# Side-chain changes in a nanobody designed against a Streptomyces DUF296 protein

Target, a DUF296 domain-containing protein from Streptomyces (possibly a single domain): MLTIEIPQDVEMMGRLTEELERRGVRDGAIASVIGAVDECTVSTMPRGDASSDVLRTYTDPLEMFGSGEVRDGVPHVHAVFGTADGSAVAGHVHAATARTWFVRVYVIPSA

Starting binder, a 112-residue nanobody: EVQLVESGGGLVQAGGSLRLSCVASGIKVEDHALAWYRQPPGNERDWVATIVLDRLYYADSVKGRFTVSRDNAKNTLYLQMNSLEPEDTATYYCWDMNKAIWGQGTLVTVSS

The two are predicted to dock like this:
């Protein structure tokens, strides 16, 4: 199992892609994503329409956890982000950046 | 059917510039997270840049030299590449992060 740390001021999905390439991971499970970010962009699906996407950016300190997979060297992460109001937002993560803390990613390569 | 078609690749001298285009159909480019990737000869695909909503992100190796943008009226994603180096030689791909669809790629060769 590999551990990848995403530092402050770095976009998580892009850096994760670069780190997976550097370590030779083409396919596998992202068993855990854990940390805190200050910005994320996620997508969800509109009511009654699974073939469309709604994108939203959140610019607030957010505790987060998630999981996903790596296919052909490209990570795919779904995550939940805790909001200041005690609610949560969740979805397909397209971008996330930590400015105060960091994100740690645990990866199990399949081959 | 979602399609992404890259163009604008070619042979360029080190220090030169190129602009790549990715014309999309079946989606609106302003509604998706889109990215450029590149695959150097004999190597794996590397992330280059992402555009989503009003956010732009770049790999460290291209930051300051490459600029991603889109033209919503033409449904096209662009990659402006300046100060090109031989290590930028690769096939460049457009990627739709929402749909998990690749384009066919366009080859960029940077000669020393």
């Amino acid at each position: 199992m590999l551990t990848i740390e995403i530092p402050q001021d770095v976009e998580m999905m892009g850096r994760l892609t670069e780190e997976l390439e550097r370590r030779g991971v083409r396919d596998g499970a992202i068993a855990s994503v854990i940390g805190a970010v200050d910005e994320c962009t996620v997508s969800t699906m509109p009511r009654g329409d699974a073939s469309s996407d709604v994108l939203r950016t959140y610019t607030d300190p957010l505790e987060m956890f998630g999981s996903g997979e790596v296919r052909d060297g490209v990570p795919h992460v779904h995550a939940v982000f805790g909001t200041a109001d005690g609610s949560a937002v969740a979805g397909h993560v397209h971008a996330a950046t930590a400015r105060t803390w960091f994100v740690r990613v645990y990866v199990i390569p399949s081959a | 059917e979602v399609q992404l078609v890259e163009s604008g690749g070619g042979l360029v001298q080190a220090g030169g510039s190129l602009r790549l285009s990715c014309v999309a159909s079946g989606i609106k480019v302003e509604d998706h997270a889109l990215a450029w990737y590149r695959q150097p000869p004999g190597n794996e695909r590397d992330w280059v840049a992402t555009i989503v909503l009003d956010r732009l992100y770049y790999a460290d190796s291209v930051k300051g030299r490459f600029t991603v943008s889109r033209d919503n009226a033409k449904n096209t994603l662009y990659l402006q590449m300046n100060s090109l180096e031989p290590e930028d030689t690769a096939t460049y791909y457009c990627w739709d992060m929402n749909k998990a669809i690749w384009g066919q790629g366009t080859l960029v060769t940077v000669s020393s």

The target site spans a helix bearing Gly14, Thr17, Glu18 and Glu21, strand residues including Thr41, Leu55, Thr57, Val74 and His92 to Ala95, and the loop residues Glu11, Arg26, Ser51 and Asp53. The nanobody's framework faces the helix, while its CDRs meet strands and loops. Both chains are numbered sequentially, without an antibody numbering scheme.

All structures are computed, and every statement about binding rests on prediction, not measurement. Each trial changes the baseline, the best design so far.

## N98Q

Binder Asn98, in CDR3, hydrogen-bonds to target Asp53 and rests against it and His94. Lengthening it to glutamine is predicted to be beneficial, and Gln98 enters the baseline. The hydrogen bond disappears, but the side chain keeps both neighbours and reaches target Leu55, so the extra reach may outweigh the bond.

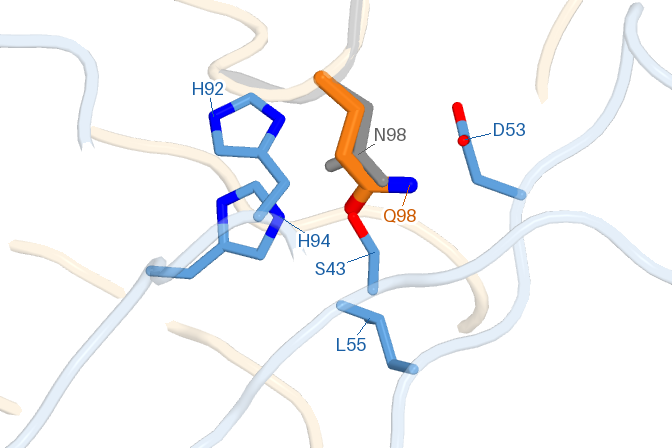
N98Q beside target Asp53, Leu55 and His94, with the old side chain gray, the new one orange and target residues blue. Dashes in these pictures mark polar contacts in a single prediction; the discussion ignores those that don't recur across predictions.

## A59L

Ala59, in CDR2, only grazes target Glu18. Leucine here is predicted to be neutral and is not kept. It lies more fully against Glu18, but binder Asp60 loses a salt bridge to target Arg15, possibly cancelling the gain.

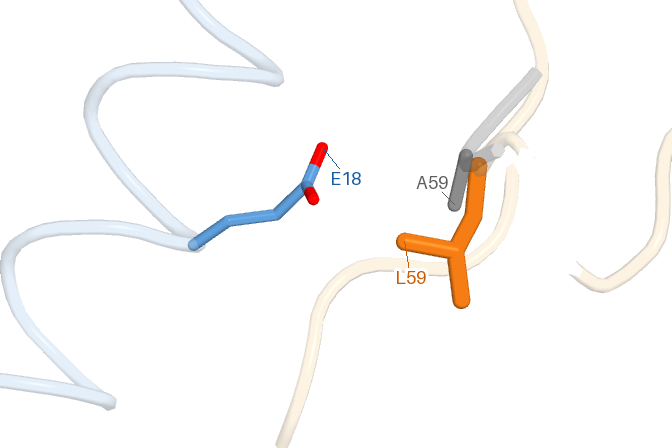
A59L beside target Glu18.

## M97N

Met97, in CDR3, leans on target His94. Replacing it with asparagine is predicted to be beneficial, and the baseline now carries Asn97 and Gln98. The amide keeps the contact and adds a hydrogen bond to His94, the likely source of the gain. Nearby, binder Tyr37 trades target Thr17 for Val74.

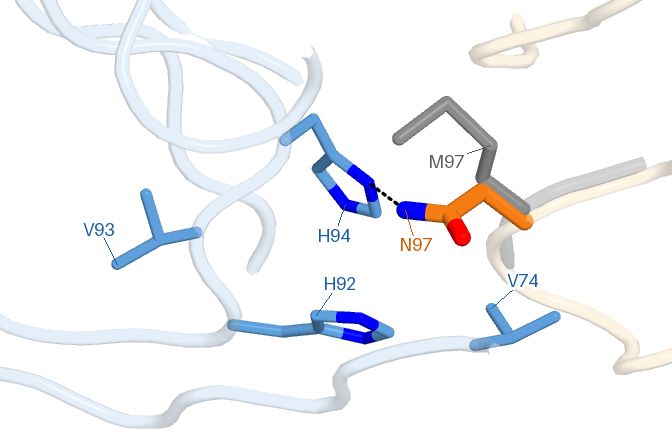
M97N with target Val74, His92, Val93 and His94.

## N97Q

Binder Asn97, which touches and hydrogen-bonds to target His94, becomes glutamine. The predicted effect is neutral, so asparagine stays. The longer amide loses the close packing but preserves the hydrogen bond, suggesting that the bond matters more.

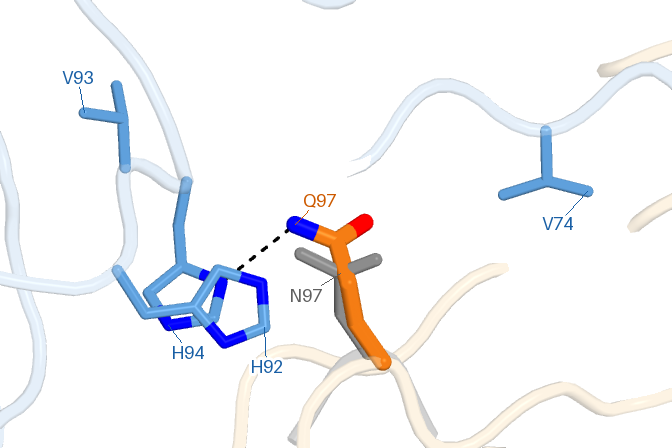
N97Q with target Val74 and His92 to His94.

## Y57R

Tyr57, in CDR2, lies against target Glu11 and Ala95. Arginine is predicted to be strongly deleterious. No reliable binding arrangement emerges, so new contacts cannot be assigned. A flexible cation may be a poor substitute for the flat ring, even near a glutamate.

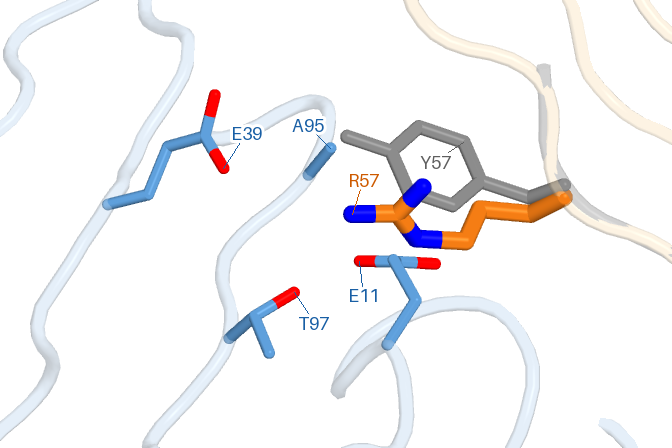
Y57R laid onto the earlier design's pose, with target Glu11, Glu39, Ala95 and Thr97.

## V52S

This trial puts serine in place of CDR2 Val52, which touches target Leu55. The change is predicted to be strongly deleterious, and the binder can no longer be placed with confidence. A small hydroxyl side chain probably cannot replace the nonpolar contact with leucine.

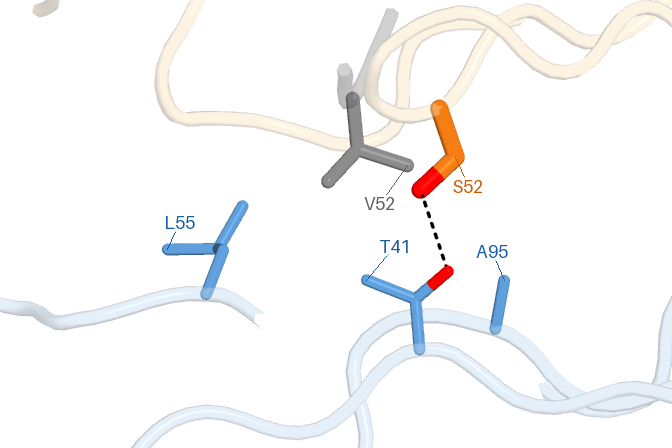
V52S with target Thr41, Leu55 and Ala95.

## A33M

Ala33, in CDR1, sets its methyl group against target His94. Methionine proves strongly deleterious in the prediction. It still touches His94 and gains no new partner. The contacts do not explain the loss, though space may be tight.

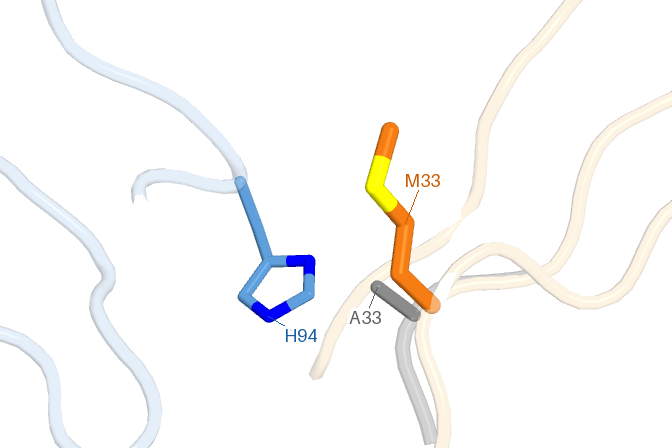
A33M beside target His94.

## Q98S

In the baseline, binder Gln98 rests on target Asp53 and His94. Shortening it to serine is predicted to be deleterious. Ser98 only brushes Asp53, His92 and His94, and framework contacts along the target helix rearrange. Serine appears too short to fill this space.

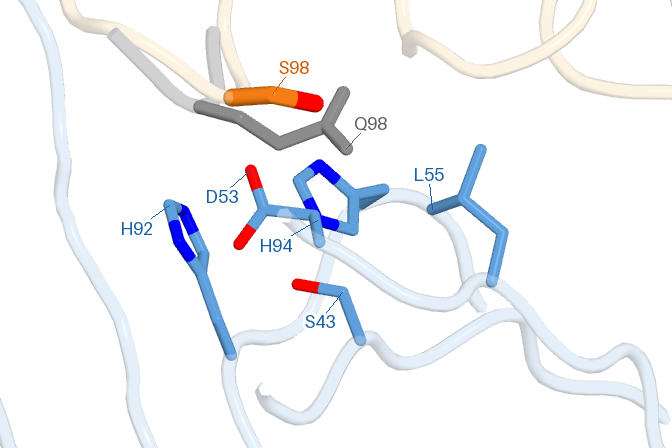
Q98S with target Asp53, Leu55, His92 and His94.

## A33Y

Tyrosine replaces binder Ala33, the neighbour of target His94. A strongly deleterious effect is predicted. Like methionine, the ring contacts only His94, consistent with a position that has little room for bulk.

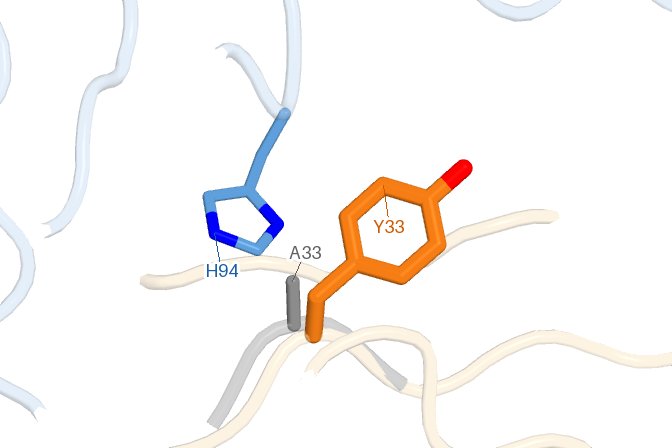
A33Y beside target His94.

## L53Y

Leu53, in CDR2, sits against target Leu55. Exchanging it for tyrosine is predicted to be neutral, and leucine remains. Tyr53 keeps the contact and hydrogen-bonds to the Leu55 backbone, but binder Val52 loses touch with that residue. The two effects may balance.

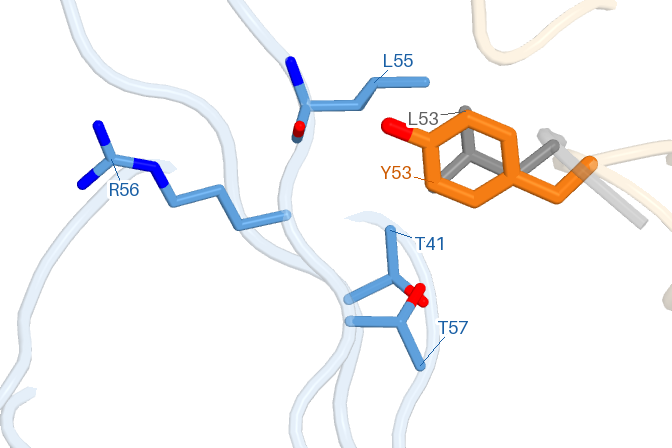
L53Y with target Thr41, Leu55, Arg56 and Thr57.

## R55N

Binder Arg55, in CDR2, lies against target Glu39 and forms a salt bridge with it. For asparagine the prediction is neutral, leaving the baseline unchanged. Asn55 hydrogen-bonds to target Thr41 and Thr57 instead, and binder Val52 picks up Thr41. These contacts apparently compensate for the salt bridge.

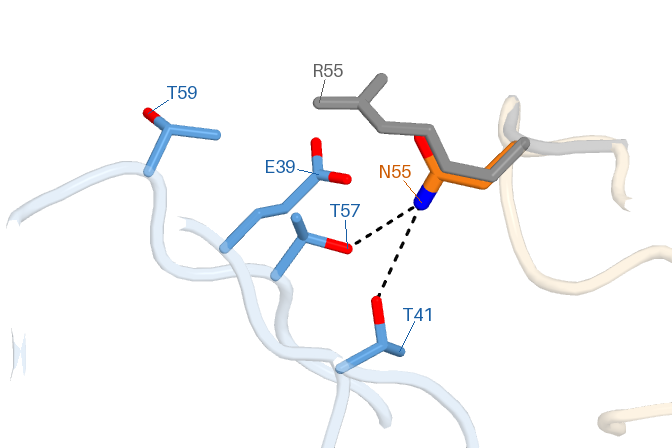
R55N with target Glu39, Thr41, Thr57 and Thr59.

## V52Y

Binder Val52, in contact with target Leu55, is enlarged to tyrosine. This is predicted to be strongly deleterious. The binder shifts, and Tyr52 hydrogen-bonds to target Thr41 while touching Glu11, Glu39, Ala95 and Ala96. Meanwhile, binder Ala33, Tyr37 and Asp46 lose target His94, Val74 and Glu21, respectively. The ring seems to fit only by disturbing the wider interface.

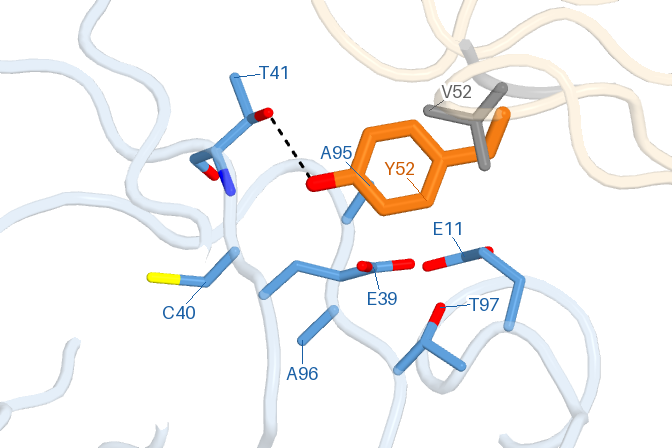
V52Y with the old binder laid onto the new pose, showing target Glu11, Glu39, Thr41, Ala95 and Ala96.

## N97R

Arginine takes the place of binder Asn97, the hydrogen-bond partner of target His94. The predicted outcome is deleterious. Arg97 touches His94 and extends to target Met13, but the hydrogen bond is gone and binder Tyr37 leaves target Val74. The added reach apparently cannot repay these losses.

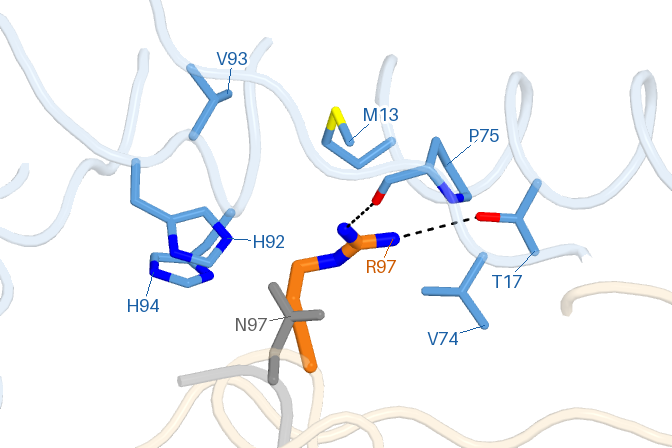
N97R with target Met13, Thr17, Val74 and His94.

## N97W

Binder Asn97, bonded to target His94, next becomes tryptophan. The change is predicted to be strongly deleterious. The indole meets target Met13, Val74 and His94 without forming the hydrogen bond, and binder Tyr37 moves from Val74 to target Thr17. Extra nonpolar surface seems a poor trade for the polar contact.

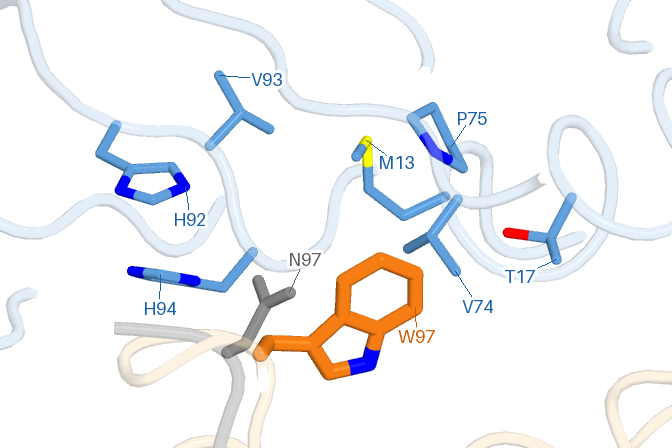
N97W with target Met13, Thr17, Val74 and His94.

## Q98Y

Binder Gln98, lying against target Asp53 and His94, is changed to tyrosine. The prediction is strongly deleterious. Tyr98 hydrogen-bonds to Asp53 and adds target His92, yet binder Val52 and Trp102 lose target Leu55 and Val74, respectively. The rigid ring may prevent those nonpolar contacts from closing.

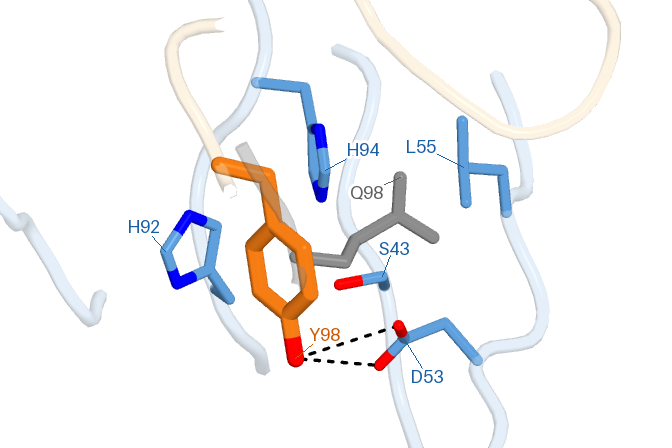
Q98Y with target Asp53, Leu55, His92 and His94.

## A33R

Here arginine replaces binder Ala33 beside target His94. It is predicted to be strongly deleterious, and no dependable model of the complex results. With methionine and tyrosine faring similarly, size is a likelier common cause than charge.

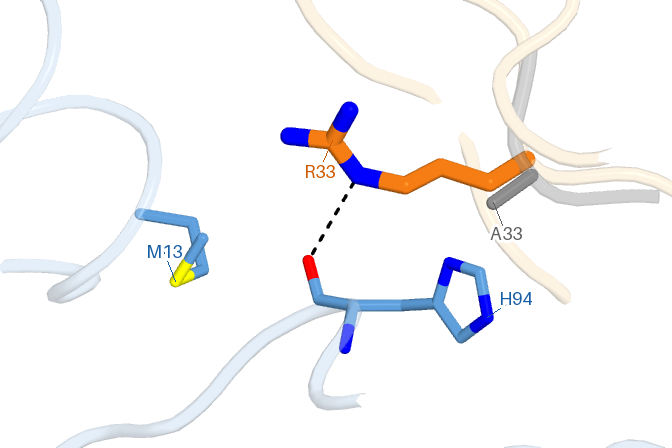
A33R with target Met13 and His94.

## N97L

Leucine is substituted for binder Asn97, which hydrogen-bonds to target His94. The effect is predicted to be strongly deleterious. Leu97 touches His94 but cannot hydrogen-bond to it. Binder Tyr37 also leaves target Val74, and binder Glu44 loses its salt bridge to target Arg26. Because leucine resembles asparagine in size, the missing polar group is the probable cause.

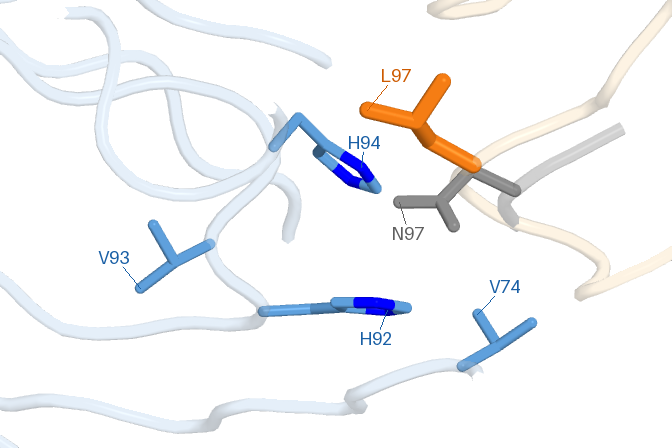
N97L with target Val74 and His92 to His94.

## N97D

The amide of binder Asn97, which contacts and bonds to target His94, becomes a carboxylate. Aspartate is predicted to be neutral, and asparagine is retained. Both interactions survive, suggesting that this position needs a hydrogen-bond acceptor and tolerates negative charge.

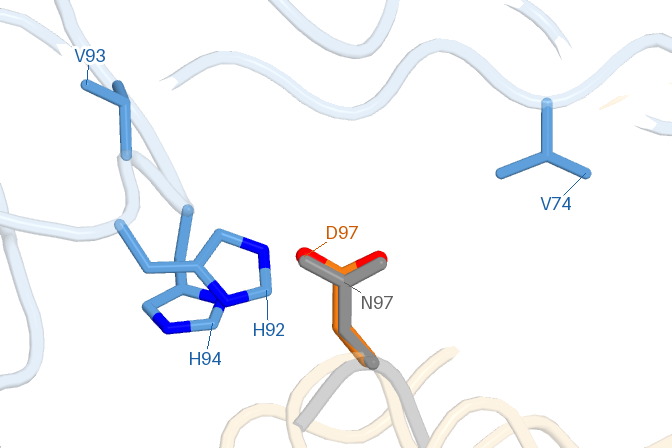
N97D with target Val74 and His92 to His94.

## R55Q

Binder Arg55, salt-bridged to target Glu39, is replaced by glutamine. This change is predicted to be beneficial and joins the baseline. Gln55 gives up Glu39 and hydrogen-bonds to target Thr41 and Thr57. Asparagine found the same partners with a neutral result, so the contacts alone do not explain the difference. The longer side chain may allow better geometry.

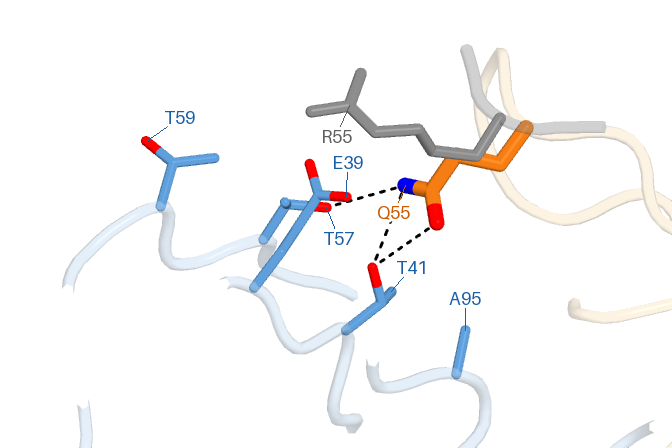
R55Q with target Glu39, Thr41, Thr57 and Ala95.

## The design with R55Q, M97N and N98Q

The best design overall combines these changes. It is predicted to bind far better than the starting nanobody, and its interface is modelled with confidence.

Final sequence: EVQLVESGGGLVQAGGSLRLSCVASGIKVEDHALAWYRQPPGNERDWVATIVLDQLYYADSVKGRFTVSRDNAKNTLYLQMNSLEPEDTATYYCWDNQKAIWGQGTLVTVSS

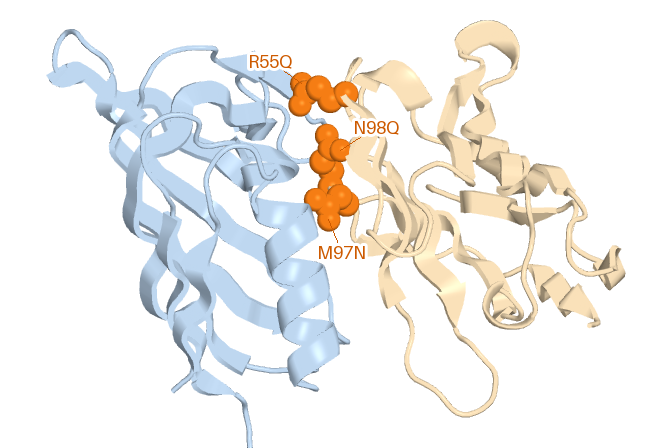
The final complex, with the target pale blue, the binder pale orange and the side chains that differ from the start as orange spheres.

## What the predictions favor

Target His94 is central, touched by binder positions 33, 97 and 98. The predictions favor alanine at 33 and a hydrogen-bond acceptor at 97, where asparagine, glutamine and aspartate perform alike. At 98 they favor glutamine, which lies against target Asp53 and His94, over shorter side chains or tyrosine.

In CDR2, they favor the compact, nonpolar Val52 against target Leu55, the ring of Tyr57 against target Glu11 and Ala95, and Gln55 bonded to target Thr41 and Thr57. Positions 53 and 59 accept the larger residues tried without predicted gain. Binder Tyr37, Trp95 and Trp102 cover target Val74, Trp47 lies along the target helix, and Glu44 pairs with target Arg26, although none of these binder residues is changed in the trials.

The changes to avoid are bulk at 33, serine or tyrosine at 52 or 98, arginine at 57, and side chains at 97 that forfeit the bond to His94. New local contacts bring no predicted benefit when a large side chain gains them at the expense of existing packing elsewhere.